# Notebook: a minibinder against a BFN domain-containing protein

The target is a BFN domain-containing protein from Beutenbergiaceae, and the sequence shown may be one domain of it. The binder is a 71-residue minibinder.

Target: MRRMTVRTVDVHADVGEVVLALVDDVDGTVLPVTIGPREGAAIASALAGIAPPRPLTHDLLLTLVRAAGGEVAHVEIVALRHGVFFAEVVLDDGARVDSRASDAVAIALRADVAVLCAPDVLAAAGERPLDHGGHQGSSASTGAPGESELAEFRAFLDRVEPEDFGDADS

Starting binder: QSLVDEIIILPPSNKDKEDSQDLIILEPKKENYKKVKKFIKKLVKKYNGIELFVDEYGYSIFFLNLKKLLR

Predicted complex (target, then binder):
């Protein structure tokens, strides 16, 4: 089993497709998993560390497991069959619960447990990172969020007149 | 006037693409829930974003092209 890090949730804007990006901790192989918007939101919420005012479904699932006296030990992406990823949520007593990969990841992030992936799944659907030495120091692009972008966006929101919120900009 | 309590922005995997979109998580102030909710839907439509989640309190998770908005 390979340990994976949840990198981010991306969108293919042309088709509105939401993609979960998982990265192999050892060799950087990227596993792209197409997911639904609601599961993308659950994963995004966990990555940001912000709890919504009301618990999302995956928050409630963990509360229910704990109320029943259990804990999530880790999750596994176990198979890829006809383009569908299969996962299992593994409990501390050894029980294995069938899950979509997106739900398993959303649970794992909230429980702060490992996401593991079967080598066969990585072999079938993994994408290699650019690992050629010729790319070192050549990229000027970074994914880091800008503090000025956040400040500008907040200022933009705070400047909009209340009447403009409900109307088309004329 | 502050319309929102919390904003988190997560950048895209490939921020160099012109059409790349940031992932935004936003919690409006209680008195502004409806106003901000309507405005975010308008922004998403105008900039070809994607709304992932909006609850009845206006807590929102969406993609938006911030480069185009803030240009």
């Amino acid at each position: 089993m390979r340990r994976m890090t949840v990198r981010t949730v991306d969108v293919h804007a042309d088709v509105g497709e939401v993609v979960l990006a998982l990265v192999d901790d050892v060799d950087g192989t990227v596993l792209p998993v197409t997911i639904g918007p609601r599961e993308g939101a659950a994963i995004a919420s966990a990555l940001a560390g912000i709890a919504p005012p009301r618990p999302l479904t995956h928050d409630l699932l963990l509360t229910l497991v704990r109320a029943a006296g259990g804990e999530v030990a880790h999750v596994e992406i176990v198979a890829l069959r006809h383009g569908v990823f299969f996962a299992e949520v593994v409990l501390d007593d050894g029980a294995r619960v069938d899950s979509r990969a997106s739900d398993a990841v959303a649970i794992a992030l909230r429980a702060d447990v490992a996401v593991l992936c079967a080598p066969d799944v990585l072999a079938a659907a993994g994408e290699r990172p650019l690992d050629h030495g010729g790319h070192q120091g050549s990229s000027a692009s970074t994914g880091a969020p800008g503090e000025s972008e956040l400040a500008e966006f907040r200022a933009f929101l705070d400047r909009v007149e209340p009447e403009d919120f409900g109307d088309a900009d004329s | 006037q502050s319309l929102v309590d919390e904003i988190i922005i997560l950048p895209p995997s490939n921020k160099d693409k012109e059409d790349s979109q940031d992932l935004i998580i936003l919690e409006p102030k209680k008195e502004n829930y409806k106003k901000v909710k309507k405005f975010i839907k308008k922004l998403v439509k105008k900039y070809n974003g994607i709304e992932l989640f909006v609850d009845e309190y206006g807590y929102s998770i969406f993609f938006l092209n911030l480069k185009k908005l803030l240009r």

The target site is largely greasy. One helix offers Pro37, Ala41, Ala44 and Ala48, leading into a loop with Ile50, Pro52 and Pro53. A second helix presents Leu150, Phe153, Phe156 and Leu157, with Phe165 beyond it. Val9 and Val11 lie on a strand. Acidic residues, among them Asp10 and Glu149, border these patches.

The starting binder meets this surface with four strands and two helices. Its Ile7 touches target Leu150, Phe153 and Arg154, its Leu52 touches Pro37 and Ala41, and its Ser13 hydrogen-bonds to Asp10.

Every structure and outcome below is computed, not measured: the effects are read from predicted complexes, judged where the two chains meet. The starting binder is the first parent sequence.

## 1. Glu6 to Tyr, Leu66 to Asn

Glu6 is in binder strand 1 and Leu66 in helix 2. With both mutations, predicted affinity falls sharply, and the parent sequence stays. In the parent, Glu6 rests against target Ile50 and Leu66 against Phe153. The variant gives no dependable docked arrangement, so its new contacts can't be read. Polar Asn is probably a poor partner for Phe153, though the two mutations can't be separated.

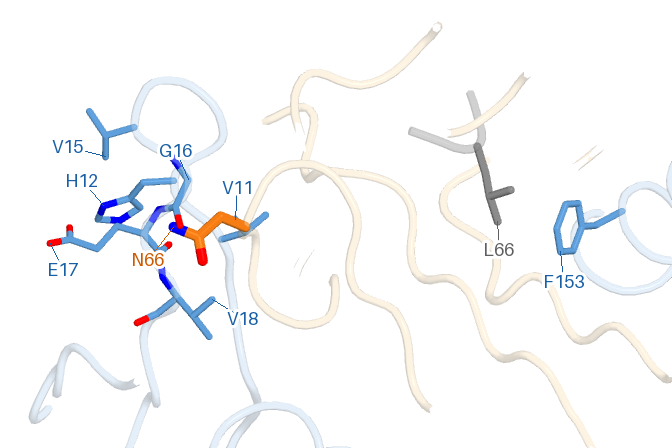
Leu66 to Asn laid onto the parent's pose, with the old side chain gray, the new one orange and target residues, including Phe153, blue. Throughout, dashed lines are the polar contacts of just the one model drawn; the text follows the consensus of the predictions, so the two can differ.

## 2. Ile7 to Tyr, Leu52 to Trp

Ile7 belongs to strand 1, Leu52 to strand 3. This variant is expected to be a far weaker binder than the parent sequence, which is kept. Ile7 had touched target Leu150, Phe153 and Arg154, while Leu52 lay on Pro37 and Ala41. The prediction no longer settles on a trustworthy pose. Both replacements are bulkier, and one or both may not fit the room available.

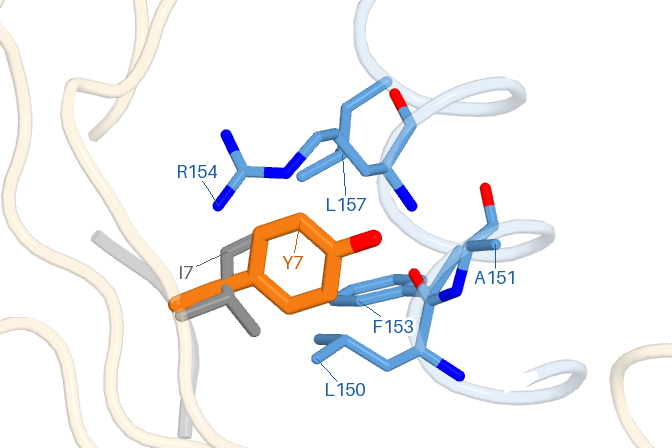
Ile7 to Tyr laid onto the parent's pose, near target Leu150, Phe153 and Arg154.

## 3. Asp5 to Lys, Pro11 to Lys

Asp5 is in strand 1; Pro11 is in the loop that follows. Predicted affinity drops by a large margin, so the parent sequence is unchanged. Neither residue did much before: Asp5 came only faintly near target Arg154, and Pro11 only grazed Thr8 and the Gly143 to Pro145 stretch. The variant's pose is unreliable. Lys5 would put a positive charge near positive Arg154, a possible but unproven cause.

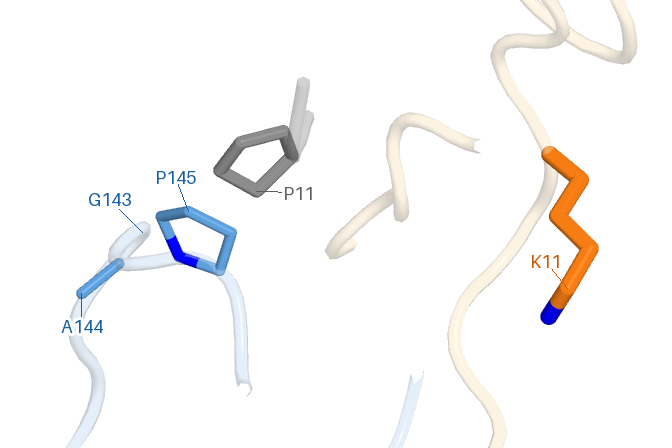
Pro11 to Lys laid onto the parent's pose, near target Gly143, Ala144 and Pro145.

## 4. Lys15 to Thr, Leu52 to Arg

Lys15 is in a loop, and Leu52 is the strand 3 residue seen in the second variant. Here too the variant is expected to bind far more weakly, and the parent sequence remains. Lys15 had no lasting contact with the target, whereas Leu52 covered Pro37 and Ala41. No dependable pose emerges. A charged Arg probably suits that greasy patch badly, but Thr15 can't be ruled out as a contributor.

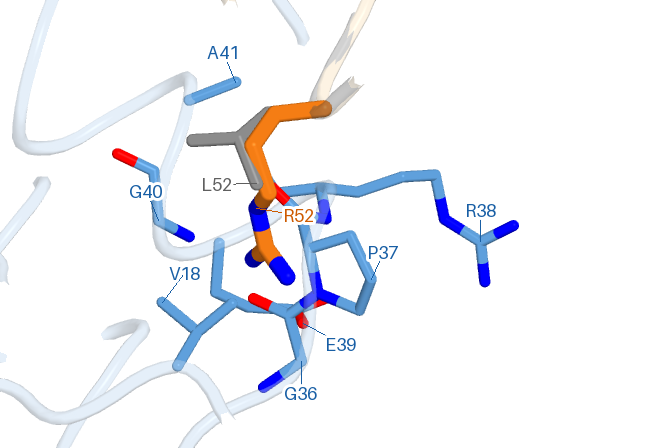
Leu52 to Arg laid onto the parent's pose, near target Pro37 and Ala41.

## 5. Glu6 to Lys, Ile25 to Val, Glu27 to Gln

Glu6 is in strand 1; Ile25 and Glu27 are in strand 2. Predicted affinity rises greatly, and this variant becomes the parent sequence. Lys6 keeps the contact with target Ile50. Val25 now sits firmly on Ala44, Ala48 and Ile50, where Ile25 had touched only lightly, and Gln27 gains Pro53. Elsewhere, Ser2 forms a hydrogen bond to Arg154, and Lys42 and Leu43 reach Phe165, while Phe39 loses Phe156. The smaller Val may fit better against the alanines, but the three mutations share the gain.

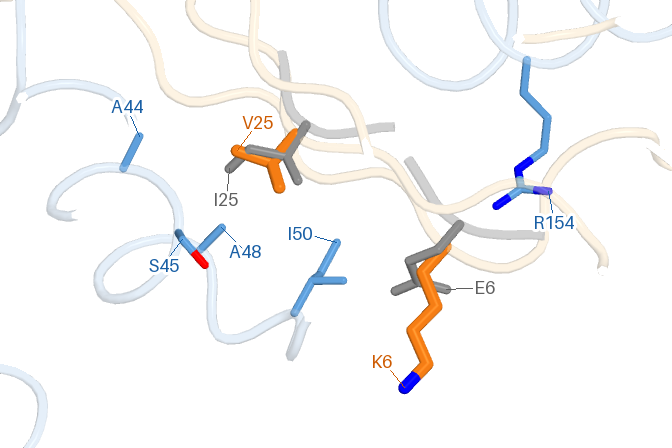
Glu6 to Lys and Ile25 to Val, near target Ala44, Ala48 and Ile50.

## 6. Pro12 to Phe, Tyr57 to Arg

Both positions lie in binder loops. Against the new parent sequence, this variant is expected to be a much weaker binder, so it is not carried forward. Phe12 makes fuller contact with target Asp10 than Pro12 did. Tyr57, however, had covered Pro53 and Arg54, and Arg57 keeps only a faint touch on Pro53. Lys6 also leaves Ile50, Gln27 leaves Pro53, and the salt bridge from Lys35 to Glu161 disappears. Placing Arg57 near the like-charged Arg54 is one plausible problem.

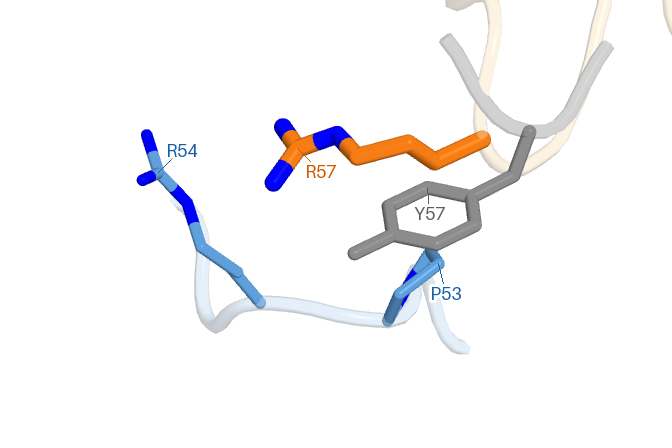
Tyr57 to Arg, near target Pro53 and Arg54.

## 7. Lys6 to Met, Ile40 to Val, Lys42 to Asn

Lys6 is in strand 1, the other two in helix 1. Predicted affinity falls steeply and the parent sequence stands. Lys6 had rested on target Ile50 and Lys42 on Phe165; Ile40 had no lasting target contact. The variant has no reliable pose to compare. Asn42 is shorter than Lys and may fall short of Phe165, yet any of the three mutations could matter.

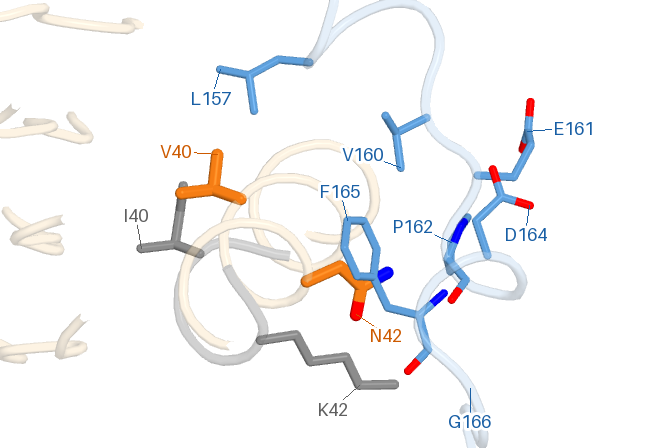
Ile40 to Val and Lys42 to Asn laid onto the parent's pose, near target Val160, Pro162 and Phe165.

## 8. Phe39 to Ile, Ile50 to Phe

Phe39 is in helix 1 and Ile50 in strand 3, so one position loses an aromatic ring as the other gains one. The variant is expected to be a stronger binder, by a plain margin, and becomes the parent sequence. Ile39 keeps target Val160 and Pro162 but gives up Glu161 and Phe165. Phe50 holds Val11 and Gly16 and adds Val18 and Pro37. Ser2 gains a hydrogen bond to Asp158, and Lys38 and Lys42 now touch Pro162. The larger Phe50 probably covers more greasy surface, though its share of the gain is not isolated.

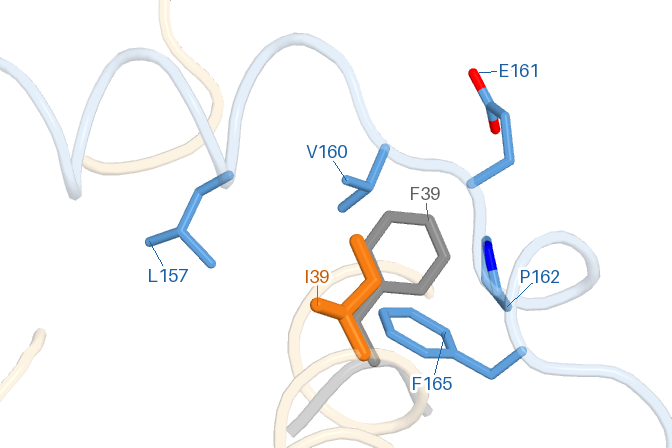
Phe39 to Ile, near target Val160, Pro162 and Phe165.

## 9. Ile9 to Glu, Leu69 to Phe

Ile9 is in strand 1, Leu69 in helix 2. Predicted affinity falls far below that of the parent sequence, which is retained. Glu9 still touches target Leu150 but loses Pro145. Phe69 keeps both of Leu69's partners, Phe153 and Phe156. Contacts from Gln27 to Pro53, Lys42 to Pro162 and Lys46 to Phe165 also vanish. A charged Glu is likely a poor match for the greasy surface Ile9 had covered.

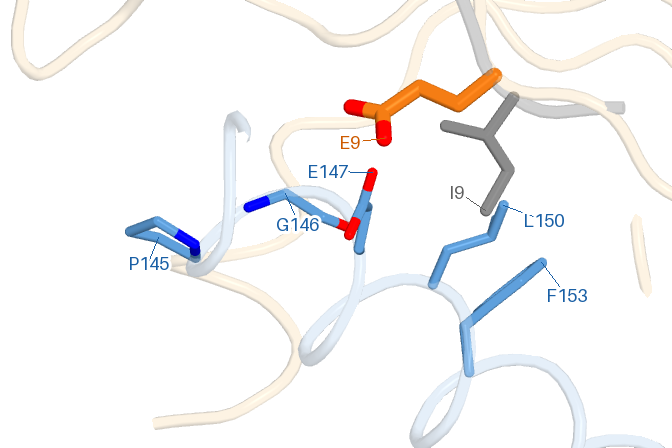
Ile9 to Glu, near target Pro145 and Leu150.

## 10. Gln21 to Leu, Leu64 to Ile

Gln21 is in a loop and Leu64 in strand 4. Predicted affinity is essentially unchanged, and the parent sequence is kept. Leu21 stays on target Val11, just as Gln21 did. Ile64 loses Leu64's contact with Phe153, and a few contacts elsewhere go too, including Phe50 with Pro37. The contacts don't explain why these losses cost so little.

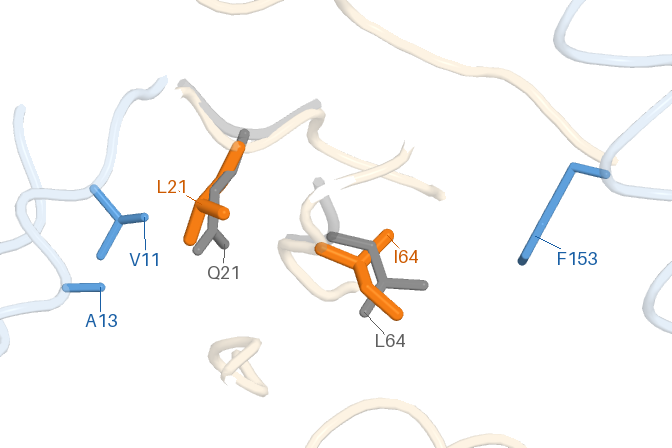
Gln21 to Leu and Leu64 to Ile, near target Val11 and Phe153.

## 11. Val4 to Ile, Gln21 to Leu, Leu69 to Phe

Val4 and Gln21 are loop residues; Leu69 is in helix 2. This variant is expected to bind about as well as the parent sequence, which stays in place. Residue 4 keeps its backbone hydrogen bond to target Arg154, and the longer Ile side chain adds Leu157. Leu21 and Phe69 hold their predecessors' contacts. Small gains are offset by losses, among them Ile7 with Arg154. All three swaps leave greasy or neutral side chains in place, which may be why little changes.

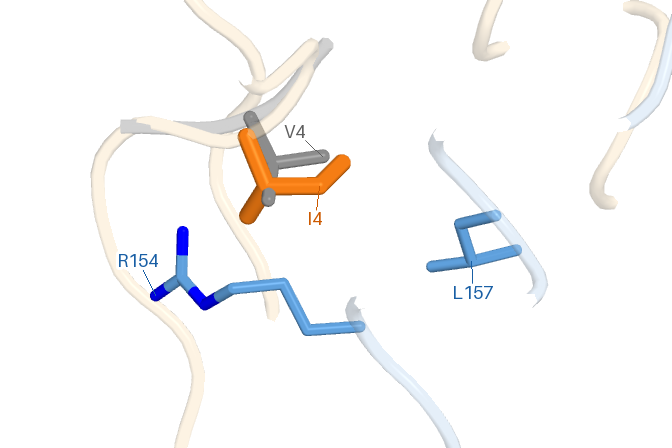
Val4 to Ile, near target Arg154 and Leu157.

## 12. Ile24 to Val, Leu52 to Gly

Ile24 is in strand 2, Leu52 in strand 3. Predicted affinity falls heavily, leaving the parent sequence as it was. Val24 still meets target Phe153. Leu52 had covered Val18, Pro37 and Ala41; Gly52 leaves only weak proximity to Pro37, Arg38 and Ala41. Lys6 also loses Ile50, and Ser2 loses its bond to Asp158. With no side chain, Gly probably leaves the patch uncovered.

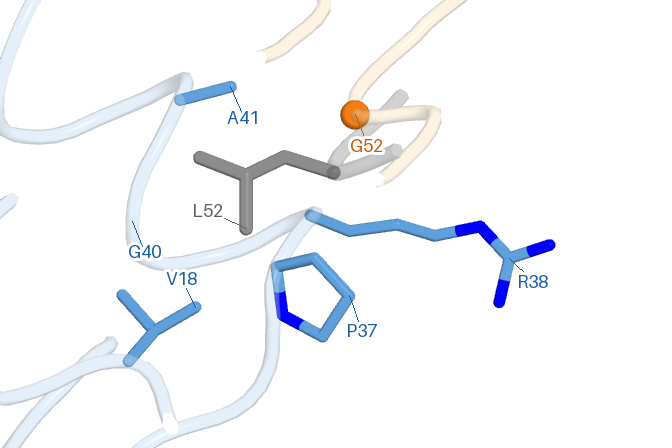
Leu52 to Gly, near target Val18, Pro37 and Ala41.

## 13. Ile9 to Glu, Glu51 to Pro, Phe53 to Asp

Ile9 is in strand 1; Glu51 and Phe53 are in strand 3. The variant is expected to be a far weaker binder, and the parent sequence holds. Glu9 keeps target Leu150, loses Pro145 and comes close to Glu149. Pro51 comes only faintly near Pro37. Phe53 had covered Ala41 and Leu56, but Asp53 only brushes Ala41. Repulsion between Glu9 and Glu149 is a likely part of the cost, with the other mutations' shares unknown.

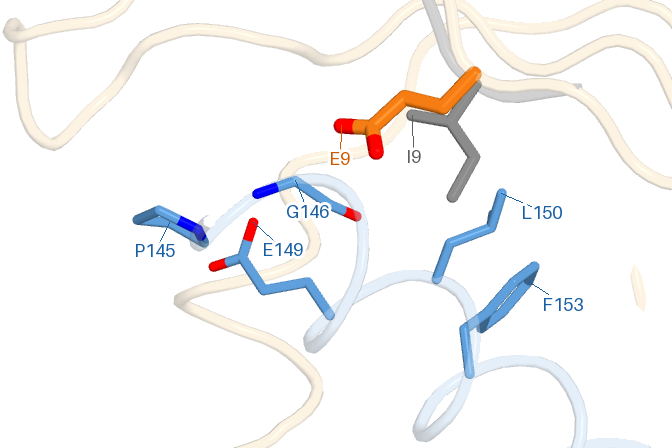
Ile9 to Glu, near target Pro145, Glu149 and Leu150.

## 14. Leu43 to Ile, Asn48 to Asp, Leu70 to Ala

Leu43 is in helix 1, Asn48 in a loop and Leu70 in helix 2. Predicted affinity falls, plainly though not drastically, so the parent sequence remains. Ile43 keeps target Phe156 and Phe165. Asp48 loses a faint approach to Ala13, and Ala70 no longer reaches Glu152. Ser2's bond to Asp158 and Phe50's contact with Pro37 are lost as well. The shorter Ala70 may account for some of the drop.

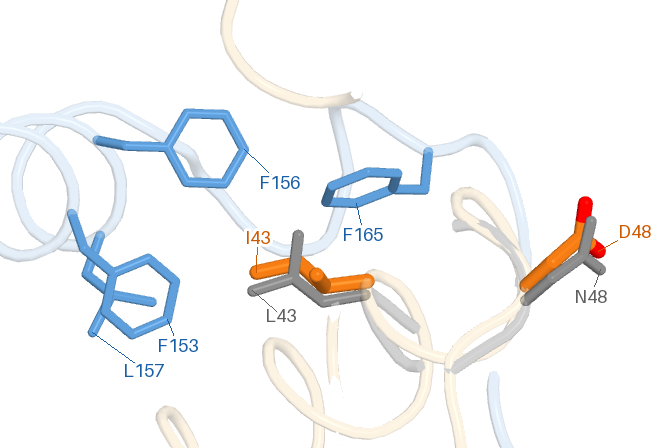
Leu43 to Ile and Asn48 to Asp, near target Phe156 and Phe165.

## 15. Asp5 to Glu, Ile24 to Val

Asp5 is in strand 1, Ile24 in strand 2. Predicted affinity stays level with the parent sequence, which is not replaced. Glu5 remains only loosely near target Arg154, and Val24 touches Phe153 more lightly than Ile24 did. Leu43 gains Phe153, while Ser2 loses Asp158. Both swaps preserve the character of the side chain, charge in one case and greasiness in the other, which may explain the small effect.

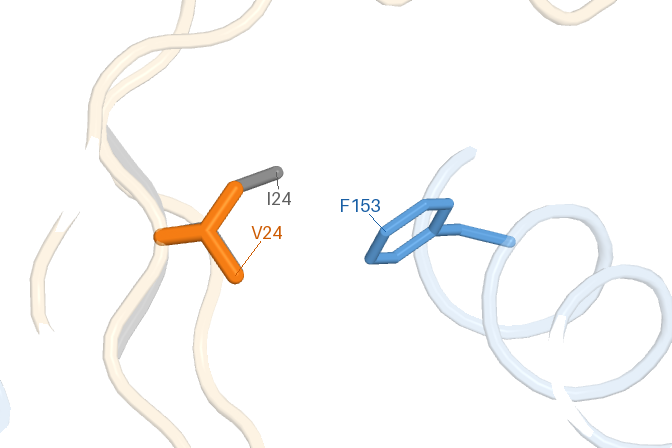
Ile24 to Val, near target Phe153.

## The best design

The best design is the variant with Phe39 to Ile and Ile50 to Phe, built on Glu6 to Lys, Ile25 to Val and Glu27 to Gln. It is predicted to bind far more strongly than the starting binder.

Final binder: QSLVDKIIILPPSNKDKEDSQDLIVLQPKKENYKKVKKIIKKLVKKYNGFELFVDEYGYSIFFLNLKKLLR

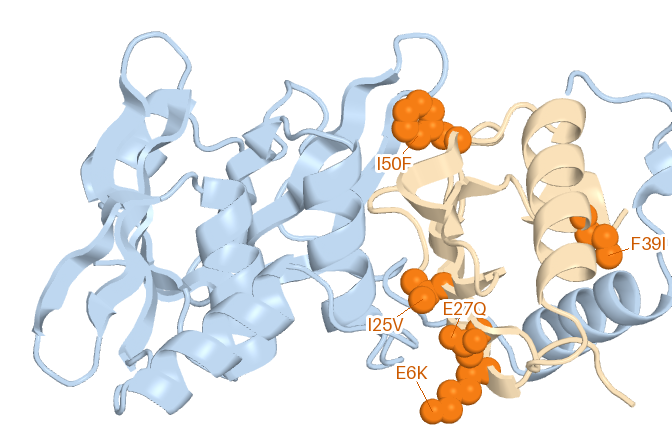
The whole final complex, target pale blue and binder pale orange, with side chains that differ from the start as orange spheres.

## What this target wants from a binder

The predictions favor a broad greasy face. Binder position 52 wants Leu over target Pro37 and Ala41: Trp, Arg and Gly all coincide with large losses, each beside another mutation. Position 9 wants a greasy residue such as Ile against Pro145 and Leu150, since both variants with Glu there fall sharply. Ile7, Phe53 and Leu66 appear to suit their greasy surroundings too, on thinner evidence.

Phe at 50 and Ile at 39 arrive together in a better design, as do Lys6, Val25 and Gln27, so each group is best kept whole. Around target Phe153, similar greasy swaps at 24, 64 and 69 can be tolerated, and position 21 accepts Gln or Leu.

At the edges, polar groups have work to do. Ser13 hydrogen-bonds to Asp10, while Lys35 and Lys45 form salt bridges with Glu161 and Asp169. Tyr57 and Tyr59 cover the prolines near Ile50. What to avoid is acidic side chains near Glu149, charge on the greasy patches, and Arg at 57 beside Arg54, though that last warning rests on one paired variant.